Mutations in a nanobody against a RidA family protein

The target, a RidA family protein from Gammaproteobacteria: MYRRKNEKIINTKAAPAAIGPYSQGVSFGNLVMTSGQLPLDPTTMAFPEGGVREQTRQSLLNLKAVLEQSGASLDTVLKTTCFLAKMEDFSVFNEVYSEFFGDSGAPARSCIQAGKLPKEALVEIEAIAYIK

The starting nanobody (VHH): DVQLVESGGGLVQAGGSLRLSCAASGFTDDVIVAYWGRQAPGKGREWVSGINLITDLIAYASSVKGRFTISRDNAKNTLYLQMNNLKPEDTALYYCARITFNLRTAEFRDYWGQGTQVTVSS

The site lies in target loops that present hydrophobic Ile19, Leu40 and Met45, a stretch from Pro42 to Thr44, and two lysines, Lys13 and Lys119. The binder meets it with all three binding loops (CDR1 to CDR3) and framework Trp47. Numbering is sequential along each chain, not by an antibody scheme.

All structures and binding outcomes here are computed, not measured. Each design adds one mutation to the template, the best design so far, and is compared with it.

1. Binder Phe108, in CDR3, rests against target Ile19 and Lys119. What happens to predicted affinity on mutating phenylalanine 108 to tryptophan? Prediction: It rises sharply. Trp108 keeps both contacts and reaches target Leu40, while binder Leu103 now meets Ile19. The larger ring probably covers more of this hydrophobic patch. This design becomes the template.

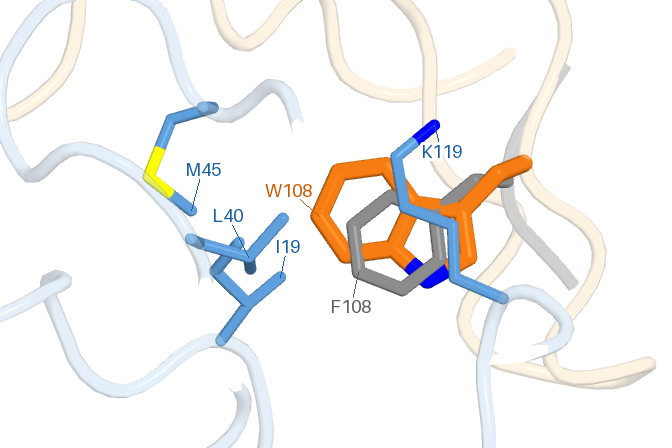
Phenylalanine 108 (gray, old) to tryptophan (orange, new), with target Ile19, Leu40, Met45 and Lys119 in blue. Dashes in these pictures mark polar contacts in a single prediction; the discussion ignores those that don't recur across predictions.

2. Binder Val33, in CDR1, sits against target Thr44 and Met45. Is the modelled effect of valine 33 to threonine on affinity positive, negative or null? Prediction: Essentially null, so the template stands. Thr33 touches the same residues. Threonine has nearly valine's shape, which suggests that fit matters more here than polarity.

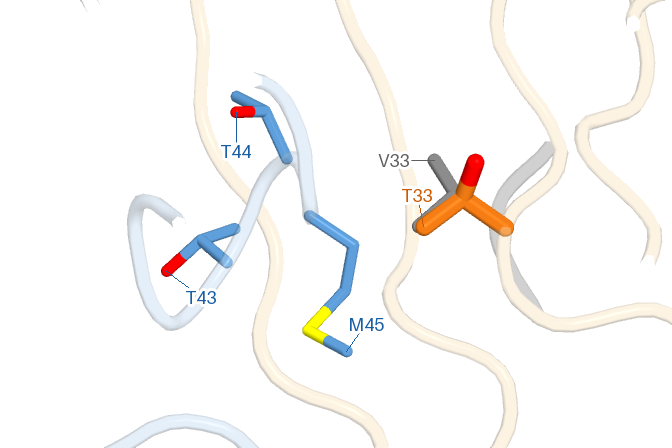
Valine 33 to threonine, with target Thr43, Thr44 and Met45.

3. Binder Thr55, in CDR2, touches target Lys13 and hydrogen-bonds to it through the backbone. Does threonine 55 to glutamine raise predicted binding? Prediction: It doesn't; binding is about flat, and Thr55 stays. Gln55 keeps both interactions and adds target Ala17, while binder Leu103 and Trp108 lose contact with target Ile19. A backbone bond needs no particular side chain, which may explain the tolerance.

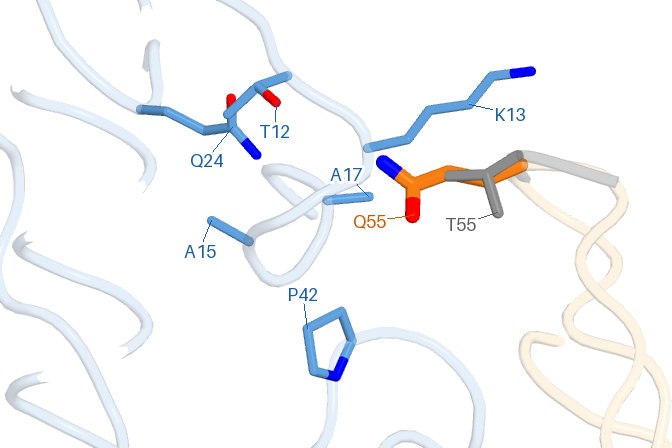
Threonine 55 to glutamine, with target residues including Lys13 and Ala17.

4. Binder Leu57, in CDR2, leans on target Thr43. Is leucine 57 to lysine expected to make the binder stickier? Prediction: No, far less sticky, and Leu57 stays. Lys57 trades Thr43 for target Lys13, and binder Leu103 leaves target Ile19. The likely cost is lost nonpolar packing, perhaps worsened by bringing two positive charges together.

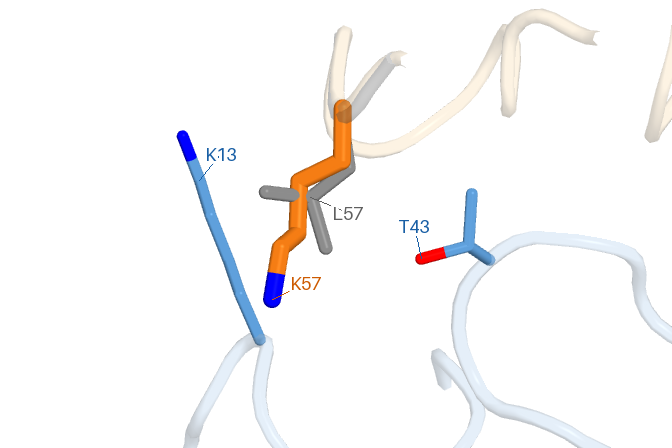
Leucine 57 to lysine, with target Lys13 and Thr43.

5. Is modelled binding lost with valine 33 to histidine, where the binder meets target Thr44 and Met45? Prediction: Yes, it declines steeply, so the template is unchanged. His33 keeps Thr44 and hydrogen-bonds to the backbone of target Thr43 but loses Met45; binder Leu103 also loses target Ile19. The ring may be too bulky for this spot, despite its new bond.

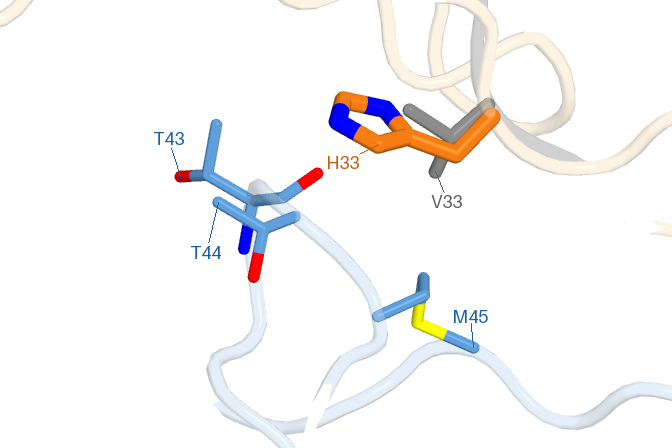
Valine 33 to histidine, with target Thr43, Thr44 and Met45.

6. Valine 33 to isoleucine adds one carbon at that same contact with target Thr44 and Met45. For predicted binding, is it an upgrade or a downgrade? Prediction: A large downgrade, and Val33 stays. No reliable bound arrangement emerges, so there are no contacts to interpret. Alongside threonine and histidine, the result suggests a tight size limit.

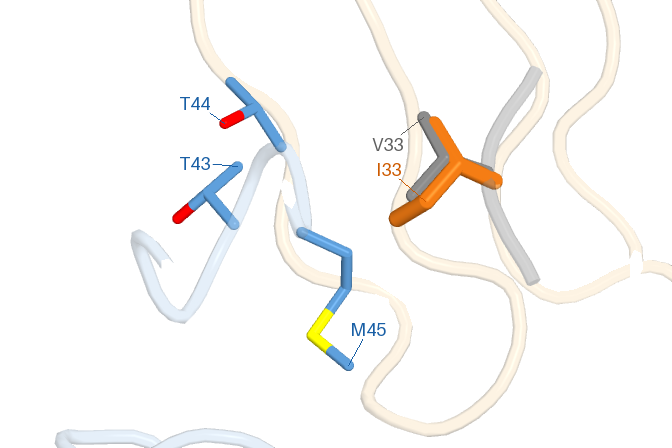
Valine 33 to isoleucine, with target Thr43, Thr44 and Met45.

7. Binder Asp30, in CDR1, has no consistent partner on the target. What happens to computed affinity on changing aspartate 30 to arginine? Prediction: It rises. Arg30 hydrogen-bonds to the backbone of target Ile19, while binder Leu103 loses its Ile19 contact. Either the new bond or the removal of a negative charge could be responsible. Arg30 joins Trp108 in the template.

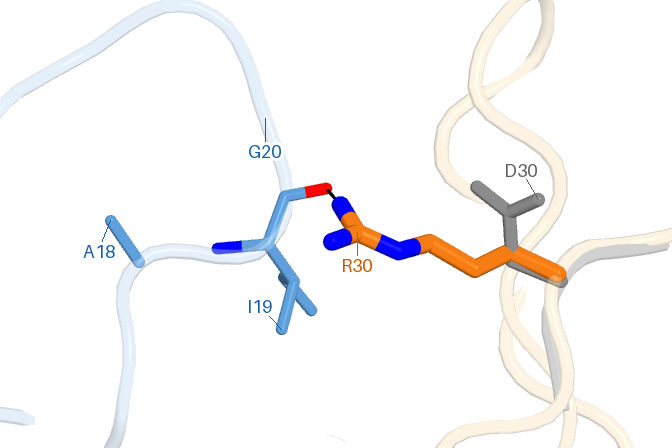
Aspartate 30 to arginine, with target Ala18, Ile19 and Gly20.

8. Binder Ile58, in CDR2, only grazes target Thr43. Is the expected effect of isoleucine 58 to histidine on affinity positive, negative or null? Prediction: Negative, so Ile58 is kept. His58 makes no lasting target contact, and binder Asn52 stops resting on Thr43. The effect may be indirect, with isoleucine helping to hold CDR2 in shape.

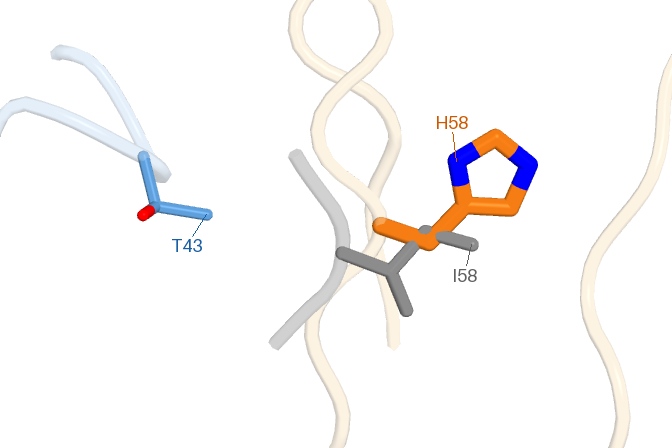
Isoleucine 58 to histidine, with target Thr43.

9. Binder Trp108 spans target Ile19, Leu40 and Lys119. Does tryptophan 108 to valine raise modelled binding? Prediction: It doesn't; it lowers it greatly, and Trp108 stays. The binder can no longer be placed on the target with confidence. Valine is hydrophobic but presumably too small to bridge these residues.

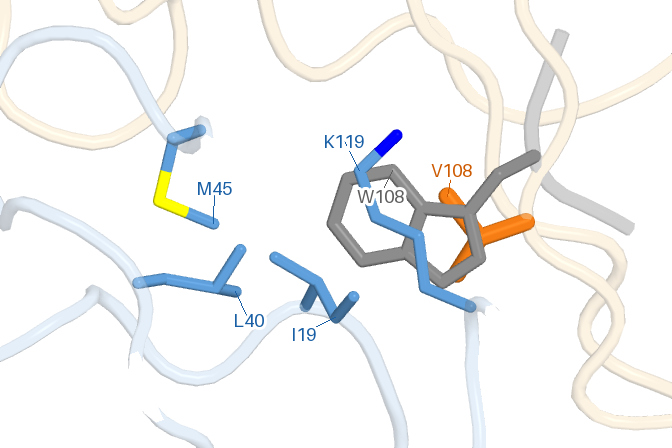
Tryptophan 108 to valine, with target Ile19, Leu40, Met45 and Lys119.

10. Binder Phe101, in CDR3, lies against target Ile19. Is phenylalanine 101 to methionine predicted to make the binder stickier? Prediction: No, about equally sticky, so the template stands. Met101 still touches Ile19, suggesting that a flexible nonpolar chain can replace the ring. Binder Asn52 gains a hydrogen bond to the backbone of target Thr43, while binder Arg30 loses its bond to Ile19.

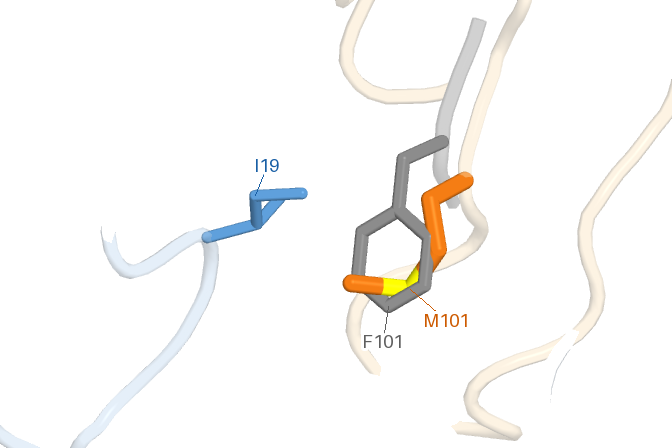
Phenylalanine 101 to methionine, with target Ile19.

11. Binder Arg30 hydrogen-bonds to the backbone of target Ile19. Is computed binding lost with arginine 30 to methionine? Prediction: No, it is roughly preserved, and the template keeps Arg30. Met30 only brushes Ile19, and binder Asn52 gains the bond to target Thr43. The arginine's bond thus looks dispensable, and the gain in design 7 may owe more to removing aspartate.

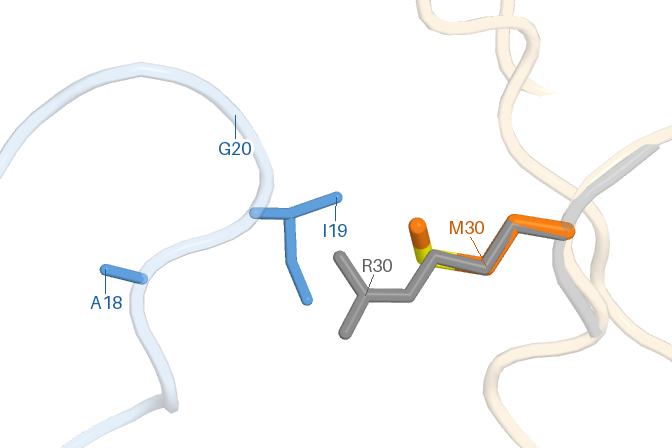
Arginine 30 to methionine, with target Ala18, Ile19 and Gly20.

12. Phenylalanine 101 to tryptophan enlarges a binder ring that touches target Ile19. For modelled binding, is it an upgrade or a downgrade? Prediction: A downgrade, so Phe101 stays. Trp101 touches target Ile19 and Gly20, and binder Asn52 again bonds to target Thr43. These added contacts do not explain the decline; the bigger ring may fit awkwardly.

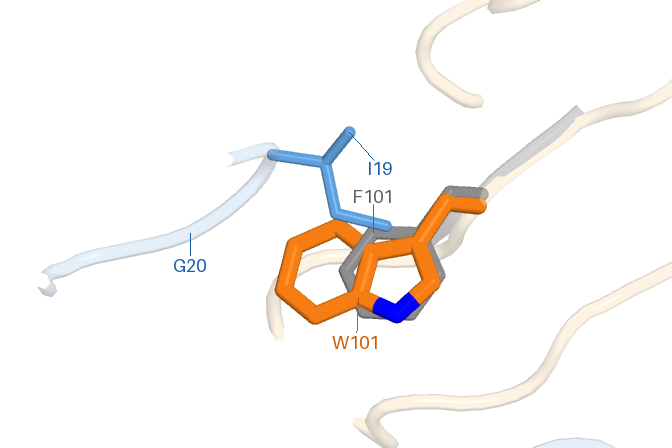
Phenylalanine 101 to tryptophan, with target Ile19 and Gly20.

13. Binder Asn52, in CDR2, touches target Thr43 and hydrogen-bonds to the backbone of target Pro42. What happens to expected affinity with asparagine 52 to valine? Prediction: It holds about steady, and Asn52 stays. Val52 gives up the bond but contacts target Thr43 and Met45. Binder Ile54 and Leu57 lose target Ala17 and Lys13, respectively. New nonpolar packing may offset these losses.

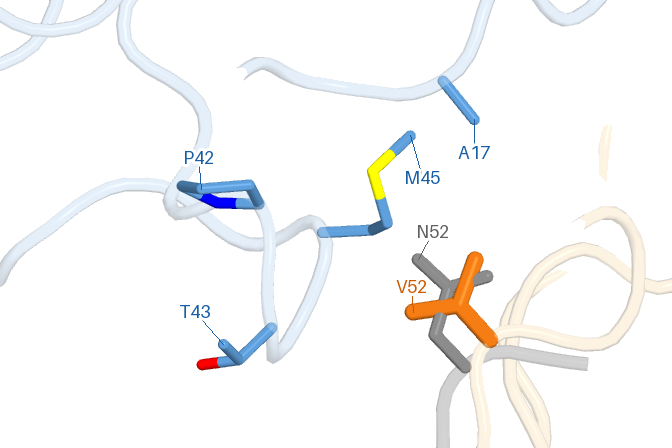
Asparagine 52 to valine, with target Ala17, Pro42, Thr43 and Met45.

14. Binder Ile99, in CDR3, makes only glancing contact with target Thr44 and Met45. Is the computed effect of isoleucine 99 to leucine on affinity positive, negative or null? Prediction: Positive. Binder Leu99 and Trp108 both settle against Met45, and Asn52 bonds to the backbone of target Thr43. Moving the side chain's branch outward probably gives a closer fit around the methionine. Leu99 enters the template.

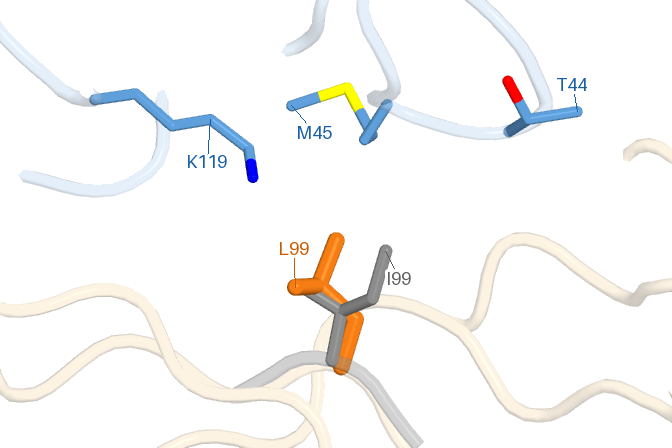
Isoleucine 99 to leucine, with target Thr44, Met45 and Lys119.

15. In this template, binder Leu57 touches both target Lys13 and Thr43. Does leucine 57 to valine raise predicted binding? Prediction: It doesn't; it lowers it sharply, and Leu57 stays. Val57 touches only Thr43. Together with the lysine result, this suggests that the position needs both reach and nonpolar character.

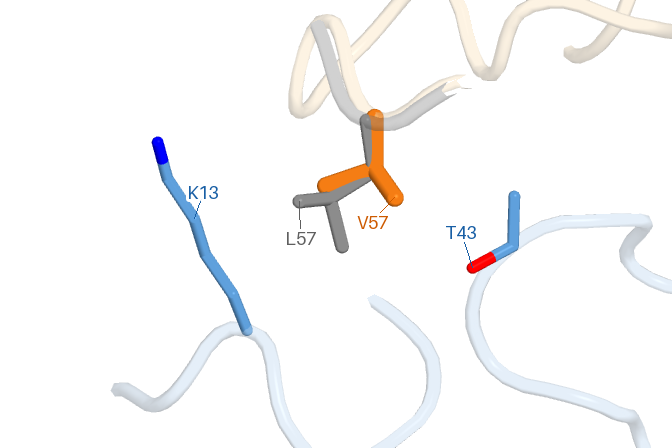
Leucine 57 to valine, with target Lys13 and Thr43.

16. Binder Trp108 now covers target Ile19, Leu40, Met45 and Lys119. Is tryptophan 108 to glutamate expected to make the binder stickier? Prediction: No, far less sticky, so the template stands. Glu108 keeps only Lys119, forming a salt bridge with it. Binder Arg30 loses its bond to Ile19, and binder Leu99 leaves Met45. One charge pair apparently cannot replace broad hydrophobic contact.

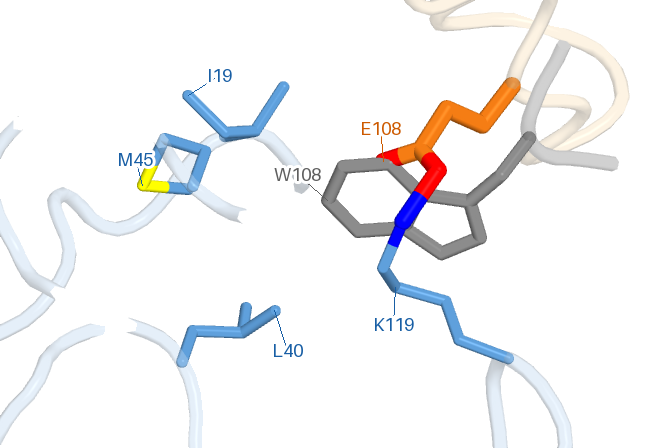
Tryptophan 108 to glutamate, with target Ile19, Leu40, Met45 and Lys119.

17. Tryptophan 108 to aspartate puts a shorter acid in place of the ring covering those four target residues. Is modelled binding lost? Prediction: Yes, it declines steeply, and Trp108 stays. Asp108 also touches only target Lys119 and forms the salt bridge, with the same losses at binder Arg30 and Leu99. The missing ring, rather than the acid's length, is the likely problem.

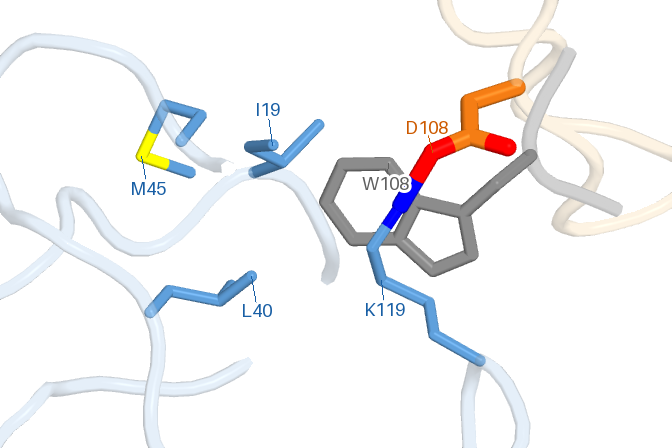
Tryptophan 108 to aspartate, with target Ile19, Leu40, Met45 and Lys119.

The best overall is design 14, which combines phenylalanine 108 to tryptophan, aspartate 30 to arginine and isoleucine 99 to leucine. It is predicted to bind far better than the starting nanobody, with moderate confidence in the modelled interface.

Its sequence: DVQLVESGGGLVQAGGSLRLSCAASGFTDRVIVAYWGRQAPGKGREWVSGINLITDLIAYASSVKGRFTISRDNAKNTLYLQMNNLKPEDTALYYCARLTFNLRTAEWRDYWGQGTQVTVSS

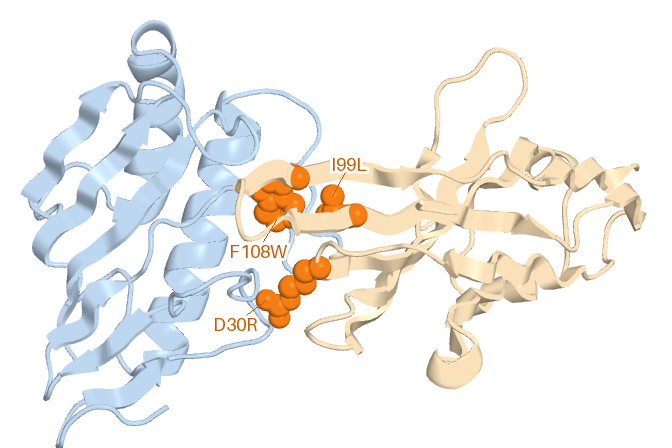
The final complex, with the target pale blue, the binder pale orange and the side chains that differ from the start as orange spheres.

Against this target, the predictions favor closely fitted hydrophobic cover of Ile19, Leu40 and Met45. On the binder, that means a large aromatic at 108, best supplied by tryptophan, leucine at 99, and phenylalanine or methionine at 101. They also favor a valine-sized side chain at binder position 33, facing target Thr44 and Met45, and leucine at 57, reaching target Lys13 and Thr43. Binder positions 30, 52 and 55 look more forgiving, although arginine or methionine is preferred to aspartate at 30.

The predictions argue against small or acidic residues at binder position 108, even with a salt bridge available, and against extra bulk at 33 or 101, lysine or valine at 57, and histidine at 58. Side-chain size and shape appear to matter more here than an added polar bond.